Designing a minibinder against a NUDIX domain protein

The target is a NUDIX domain-containing protein from Sphingomonadaceae. Its binding site runs along a helical stretch of hydrophobic residues and arginines near the N-terminus, then continues across neighboring strands and loops.

Target sequence: MHPIHLLYRLAQTVRGVYWRVVRPKVYGAKLLVRNRQSEVLLIRHSYGRSDLYMLPGGGIKRGETALDAARRELREEVGCRAEELALLGKYLDTSKGARNHVSVFTATTHDQPQIDGREIVEATFFPVTDLPANASTASRRRVAEMLGEAEIDGRW

The starting binder, 81 residues with two helices: MSEEEYIKLLKEILELLKEIAKLLDEIIKELEKINKKEKKGEDTSKEIKELEKLVEETEKKLGEVEDTAQKINSKIWFANN

Computed backbone of the complex, before any changes:
């Protein structure tokens, strides 16, 4: 292989990494988890919009399906096993020019939340008919979609 | 993401960039050897193989930078959405 071809290959790699770092795409999974009382699990982070309750979830790792990521994230964030995992819908967030792709799953759990207290400061079940005032708009829409009270249109 | 975790991830990226800089220095040295040997009509097979190795190592480190940067972006998104 000529040295110039190796340098060209490296330059292409640098260029690709640069663009993917400065224009990232998030691929992730979130969960609508219910307990036996049909209450939905919401969490609060220690950072970001820490004033809001949101759905648990996180990014999809290399070689992982969205479903596997959902199961893993629930266990990592709140120590719960997801049962009856089913895809509710796929969503695109285009705010601020982003192209963030999120798969949302419904699930049940029989476990009680066990949080780490570092990234997640609260994990609480709420009646689907009495969500906290500071539940995020996206979480409210997902709950309404799960209940059949809103159409799933793929917008986050 | 806690401020502590954010700083840790940024420090990880900084260390990876330092390693990449060292690899780039080694690549430059191999290119200089190749140039000198070509002017003398000497065989450069050994230097080209070393250059391939260095390029591969550099690409691996760049991938690690990308993976770490993506972790930061993902954690930020999920804490706001």

Nothing here is measured; all structures and outcomes are computed. Each step makes substitutions in the running best binder and is compared with it, and only improvements are carried forward.

What do Ile27His in helix 1 and Glu52Ser in helix 2 do to the starting design? They are predicted to impair binding. His27 rests against target Leu10, which isoleucine only grazed, Ser52 keeps glutamate's contact with target Leu6, and binder Val55 gains target Arg9. These contacts do not explain the setback.

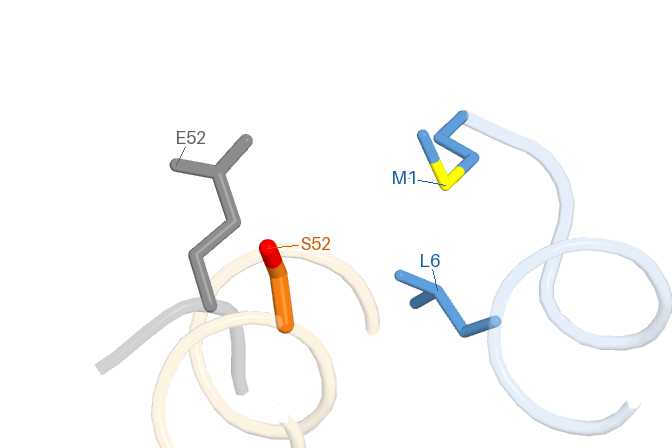
Glu52Ser near target Met1 and Leu6, with the old side chain gray, the new one orange and target residues blue. These views use one predicted model apiece and draw its polar contacts as dashes; the description keeps to bonds found in a majority of the models.

How do Gln70Thr and Asn73His, both in helix 2, fare? The calculation favors them, and they enter the running best. Thr70 gives up a hydrogen bond to the backbone of target Lys25. His73 keeps the contact with target Pro24, adds Val26 and hydrogen-bonds to Asn100. A ring able both to pack and to hydrogen-bond plausibly suits this spot, though the step does not separate the substitutions.

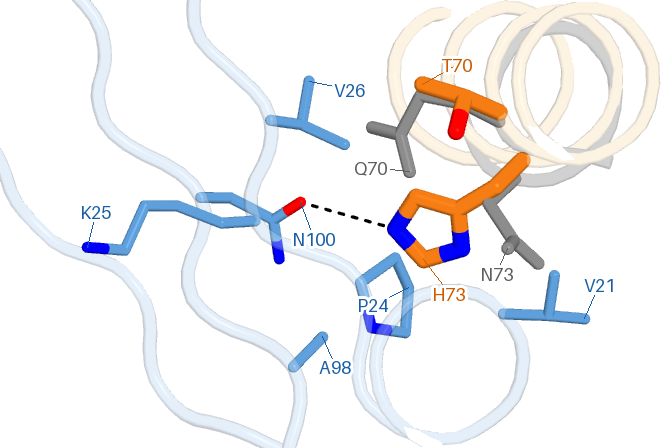
Asn73His and Gln70Thr with target Pro24, Lys25, Val26 and Asn100.

What follows from Phe78His, near the end of helix 2? The variant is expected to be a weaker binder. Phe78 lies against target Gly28, Lys30, Gly57 and Gly58. Histidine hydrogen-bonds to the Gly58 backbone but leaves Gly28, and binder Asn80 loses its hold on target Gly48 and Arg49. Glycines expose flat backbone, which phenylalanine's larger, nonpolar ring may cover better.

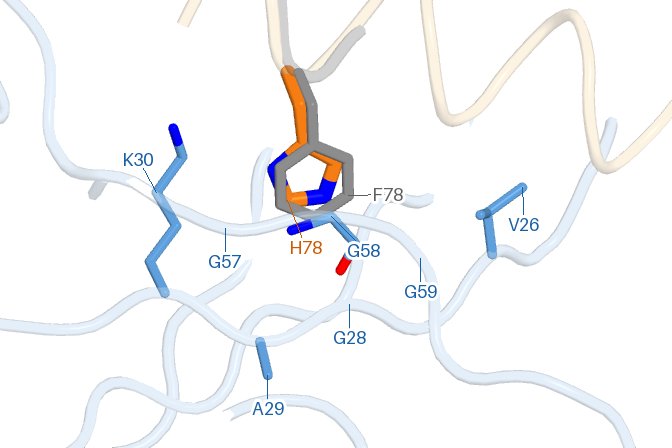
Phe78His with target Gly28, Lys30, Gly57 and Gly58.

What happens with Glu66Val and His73Asn in helix 2? This design is predicted to bind more weakly. Val66 gains contact with target Val17 but cannot keep the salt bridge to Arg20, while Asn73 loses target Val26 and the hydrogen bond to Asn100. Either substitution could be responsible.

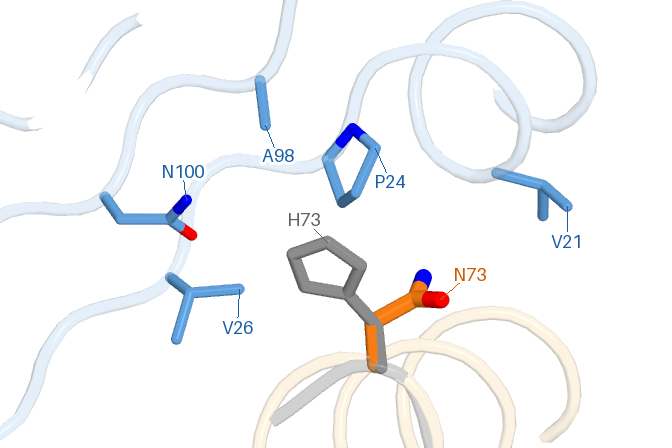
His73Asn with target Pro24, Val26 and Asn100.

How does helix 2 respond to Glu52Tyr with Trp77Thr? The pair is strongly disfavored by the calculation. In the running best, Glu52 touches target Leu6, and Trp77 nestles among target Asp93, Asn100, Val102 and Trp156, hydrogen-bonding to Asp93. The variant cannot be placed reliably on the target, so its contacts are unknown. Losing the large indole ring is a likely but unproven cause.

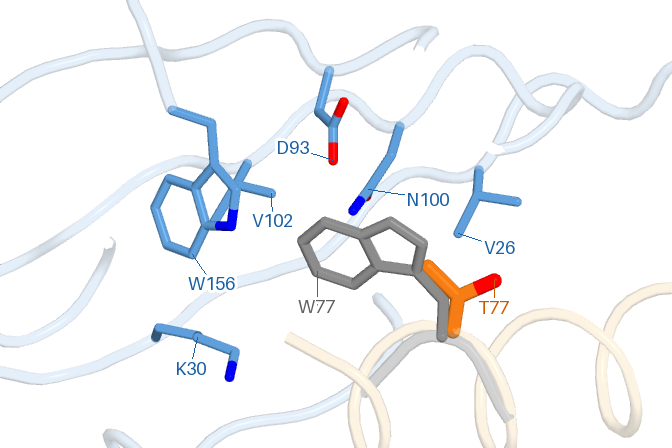
Trp77Thr with target Asp93, Asn100, Val102 and Trp156.

What does Asn81Val do at the binder's C-terminus? It is predicted to impair binding. Valine still touches target Trp156, but the hydrogen bond from the binder's backbone to target Lys30 disappears. A branched, nonpolar side chain may seat the chain end less comfortably than asparagine does.

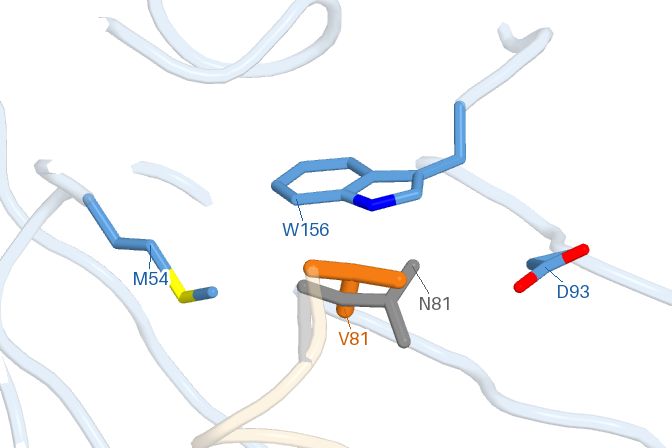
Asn81Val with target Met54, Asp93 and Trp156.

Where do Ala69Ser and Trp77Ser, in helix 2, leave the design? It is expected to be a far weaker binder. Ala69 ordinarily meets target Val21, and Trp77 fills the space by target Val102 and Trp156, but no trustworthy arrangement emerges for the variant. Both steps that remove Trp77 end this way, which points to the tryptophan, although neither changes it alone.

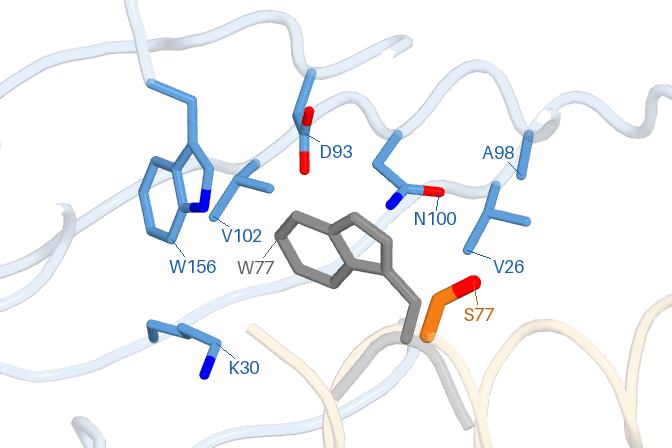
Trp77Ser with target Asp93, Asn100, Val102 and Trp156.

What is the effect of Ile76Gln in helix 2? Predicted binding is about the same, so Ile76 stays. Neither side chain makes lasting contact with the target, which probably explains the tolerance. Binder Met1 loses a backbone hydrogen bond to target Glu119, and binder Asn80 leaves target Gly48, at no evident cost.

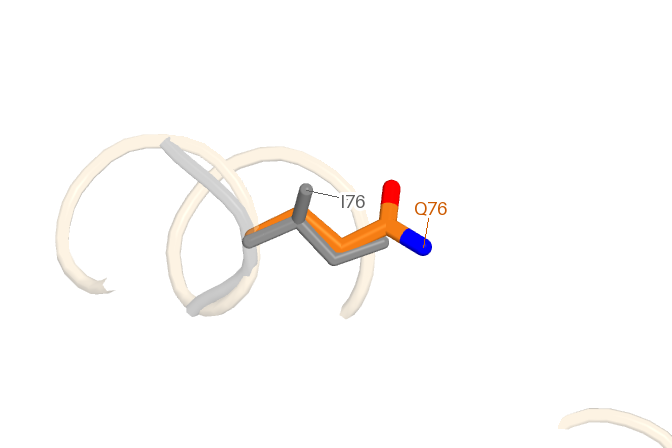
Ile76Gln, with no target residue close enough to be drawn.

How does the charge reversal Glu66Arg turn out? The calculation disfavors it. Arginine lies against target Val17 and Arg20, but forfeits the salt bridge to Arg20 and brings positive charge close to target Arg62. Repulsion is a reasonable explanation, and binder Ala69 and His73 also lose packing against target Val21 and Val26, respectively.

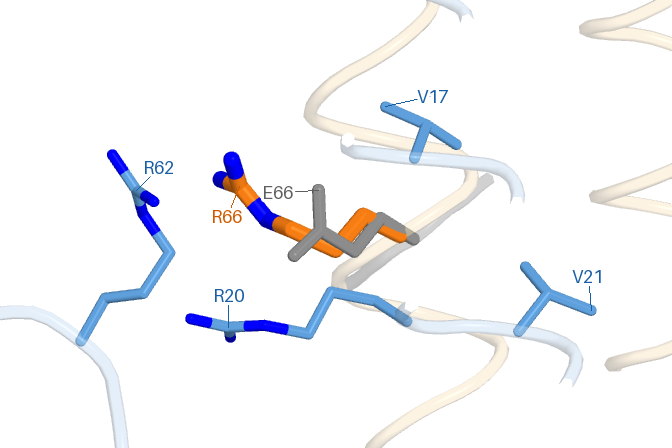
Glu66Arg with target Val17, Arg20, Val21 and Arg62.

What comes of Asn81Arg? The variant is predicted to bind more weakly. Arg81 retains the backbone hydrogen bond to target Lys30 and the contact with Trp156, and adds a salt bridge to target Asp93 and a hydrogen bond to Ser95. The contacts do not account for the result, a reminder that extra polar interactions need not be a net gain.

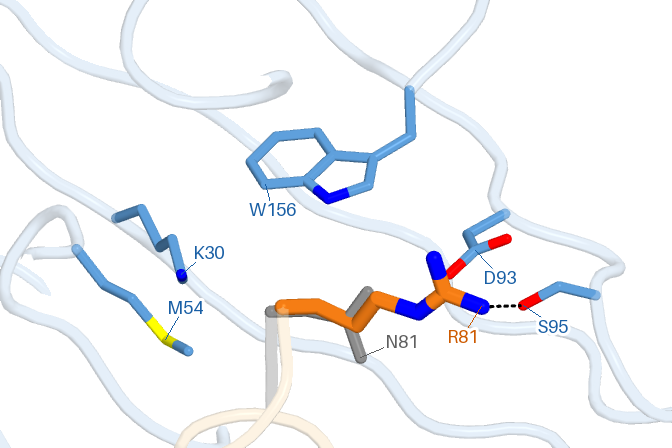
Asn81Arg with target Lys30, Asp93, Ser95 and Trp156.

How do Glu59Arg and Phe78Tyr in helix 2 compare with the running best? Together they are predicted to impair binding. Arg59 keeps a hydrogen bond to target Thr13, but the salt bridge with target Arg9 becomes a meeting of like charges. Tyr78 covers the same residues as phenylalanine, while binder His73 loses target Val26 and Asn100. The charge clash is a natural suspect, but the added hydroxyl cannot be cleared.

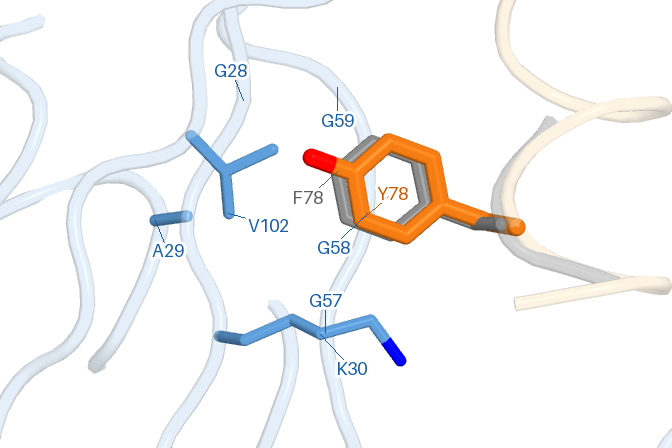
Phe78Tyr with target Gly28, Lys30, Gly57 and Gly58.

What does Glu66Ala do? The design is predicted to bind more tightly and becomes the running best. Alanine touches target Val17 and Arg20, and although its position loses the salt bridge, binder Asp67 now pairs with Arg20. A small nonpolar group seems to suit this patch while a neighbor satisfies the charge. Binder Leu62 also shifts from target Val14 to Thr13.

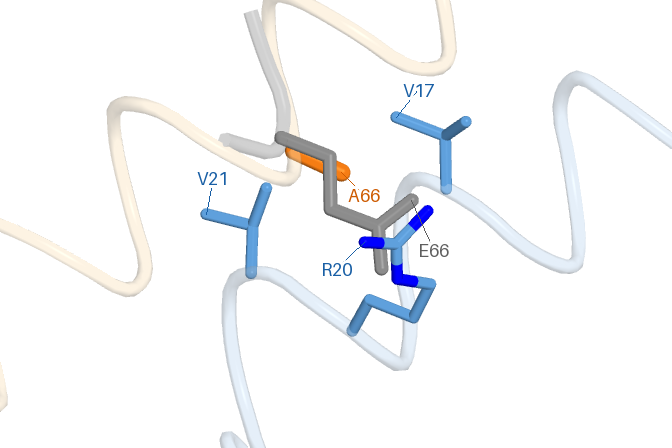
Glu66Ala with target Val17, Arg20 and Val21.

What about Leu51Thr in helix 2 combined with Asn81Leu? They are predicted to impair binding greatly. Thr51 keeps target Leu6 but loses Pro3. Leu81 trades the backbone hydrogen bond to target Lys30 for contact with Asp93, Asn100 and Trp156, while binder His73 and Trp77 lose their hydrogen bonds to the target. Leucine may be intruding on their site, though each substitution's share is unknown.

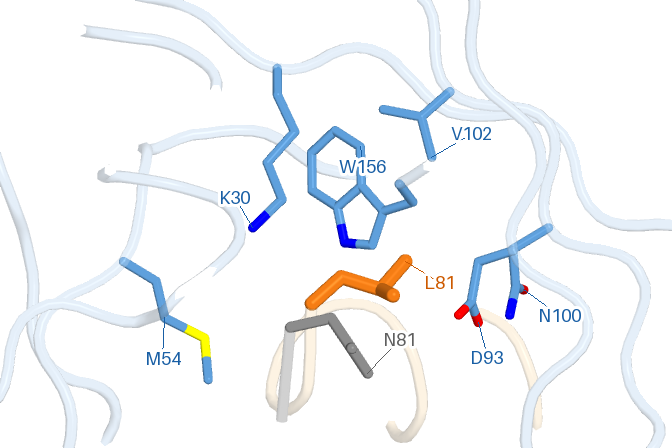
Asn81Leu with target Lys30, Asp93, Asn100 and Trp156.

How does Ser2Pro, in the binder's N-terminal loop, fare? The calculation has no real preference, and Ser2 remains. Proline settles against target Tyr47, Arg118 and Glu119, which serine only brushes, but the closer fit brings no predicted benefit.

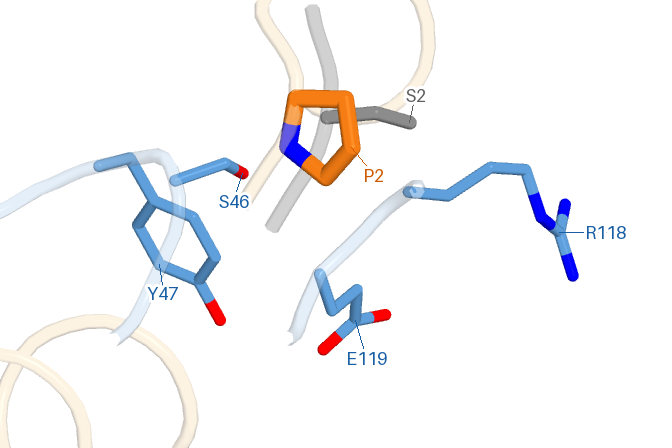
Ser2Pro with target Tyr47, Arg118 and Glu119.

What happens when His73Asn is made alone? The result is expected to be a weaker binder. Asparagine keeps target Pro24 but loses Val26 and the hydrogen bond to Asn100, and binder Ala69 slips off target Val21. This isolates the value of histidine, whose ring probably spans a gap that the shorter amide cannot.

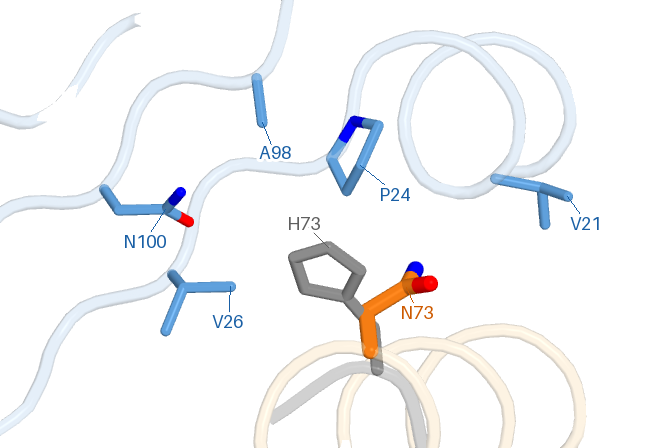
His73Asn with target Val21, Pro24, Val26 and Asn100.

What is the outcome of Ile48Val in helix 2? Binding is predicted to be essentially unchanged, and Ile48 is retained. Both side chains reach target Pro3, so isoleucine's extra carbon appears dispensable.

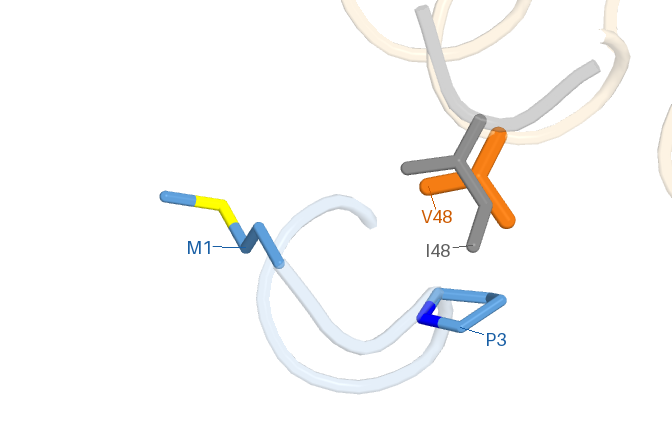
Ile48Val with target Met1 and Pro3.

What do Glu56Asn and Ala69Ser, both in helix 2, produce? The design is expected to be a stronger binder, and both join the running best. Asn56 hydrogen-bonds to target Arg9, which glutamate scarcely reached, whereas Ser69 retains only a trace of alanine's contact with target Val21. The new hydrogen bond may be the reason, but neither substitution is tested alone.

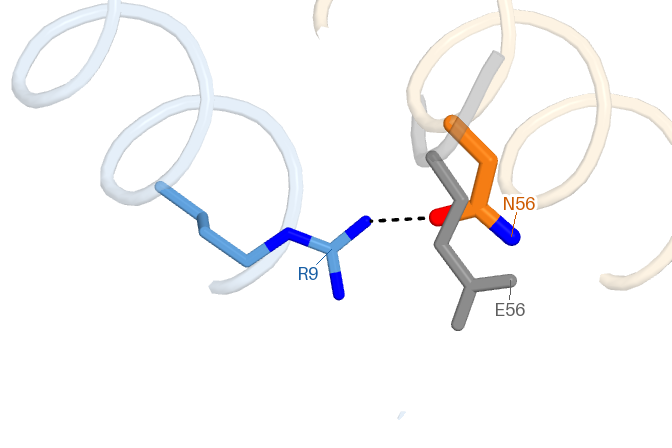
Glu56Asn with target Arg9.

How does Asn56Glu together with Asn81Glu turn out? The combination is disfavored by the calculation. Glu56 loses the hydrogen bond to target Arg9. Glu81 keeps the backbone bond to target Lys30 and adds a salt bridge to Lys96 and a hydrogen bond to Trp156, but sits near the negative target Asp93. The lost bond, the repulsion or both may outweigh the gains.

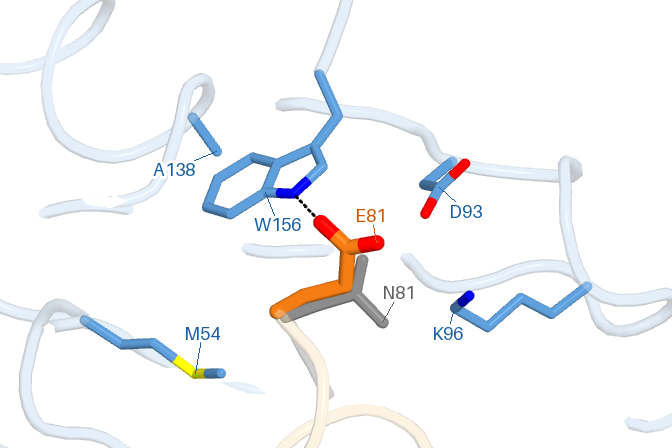
Asn81Glu with target Asp93, Lys96 and Trp156.

What follows from Glu3Lys in helix 1? Predicted binding holds about level, so Glu3 stays. Neither residue engages the target steadily, which is presumably why the charge matters little.

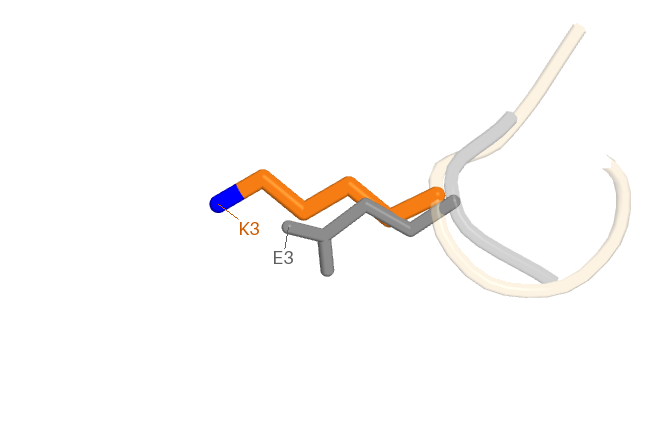
Glu3Lys, with no target residue near enough to be shown.

The overall best design carries Glu56Asn, Glu66Ala, Ala69Ser, Gln70Thr and Asn73His, and is predicted to bind far more tightly than the starting design.

Final sequence: MSEEEYIKLLKEILELLKEIAKLLDEIIKELEKINKKEKKGEDTSKEIKELEKLVNETEKKLGEVADTSTKIHSKIWFANN

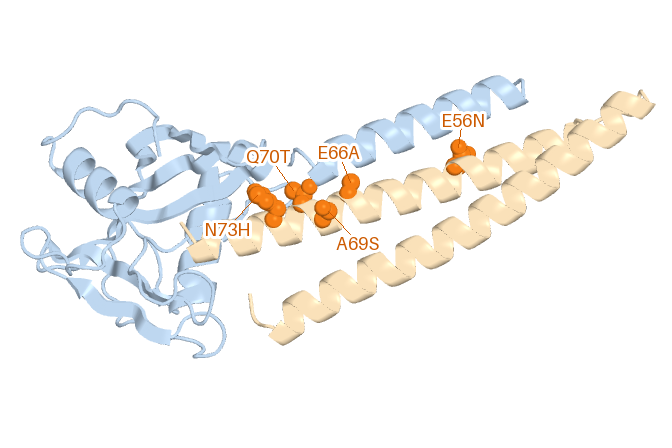
The whole final complex, with the target pale blue, the binder pale orange and side chains that differ from the start as orange spheres.

The predictions favor a binder whose second helix carries most of the interface and ends in a group of rings. His73 spans target Pro24, Val26 and Asn100, Trp77 fills the space by target Asp93, Val102 and Trp156, and Phe78 covers the glycine-rich surface beside target Lys30. The preferences at binder positions 73 and 78 rest on single substitutions, while that at 77 is inferred from pairs. At binder position 81, small, neutral, polar asparagine is favored.

Along the target's helical stretch, the favored design sets hydrophobic Leu31, Ile34, Ile48 and Leu51 against the target's Pro3, Leu6 and Leu7. It meets the arginines with acidic or neutral polar groups: binder Asn56 and Glu59 at target Arg9, and binder Asp67 at target Arg20 and Arg62, with a small alanine at binder position 66.

The calculation disfavors designs that put positive charge beside those arginines, shrink Trp77, replace His73 with asparagine or Phe78 with histidine, or end the chain with a hydrophobic or charged residue. Binder positions 2, 3, 48 and 76 are predicted to tolerate the substitutions tried.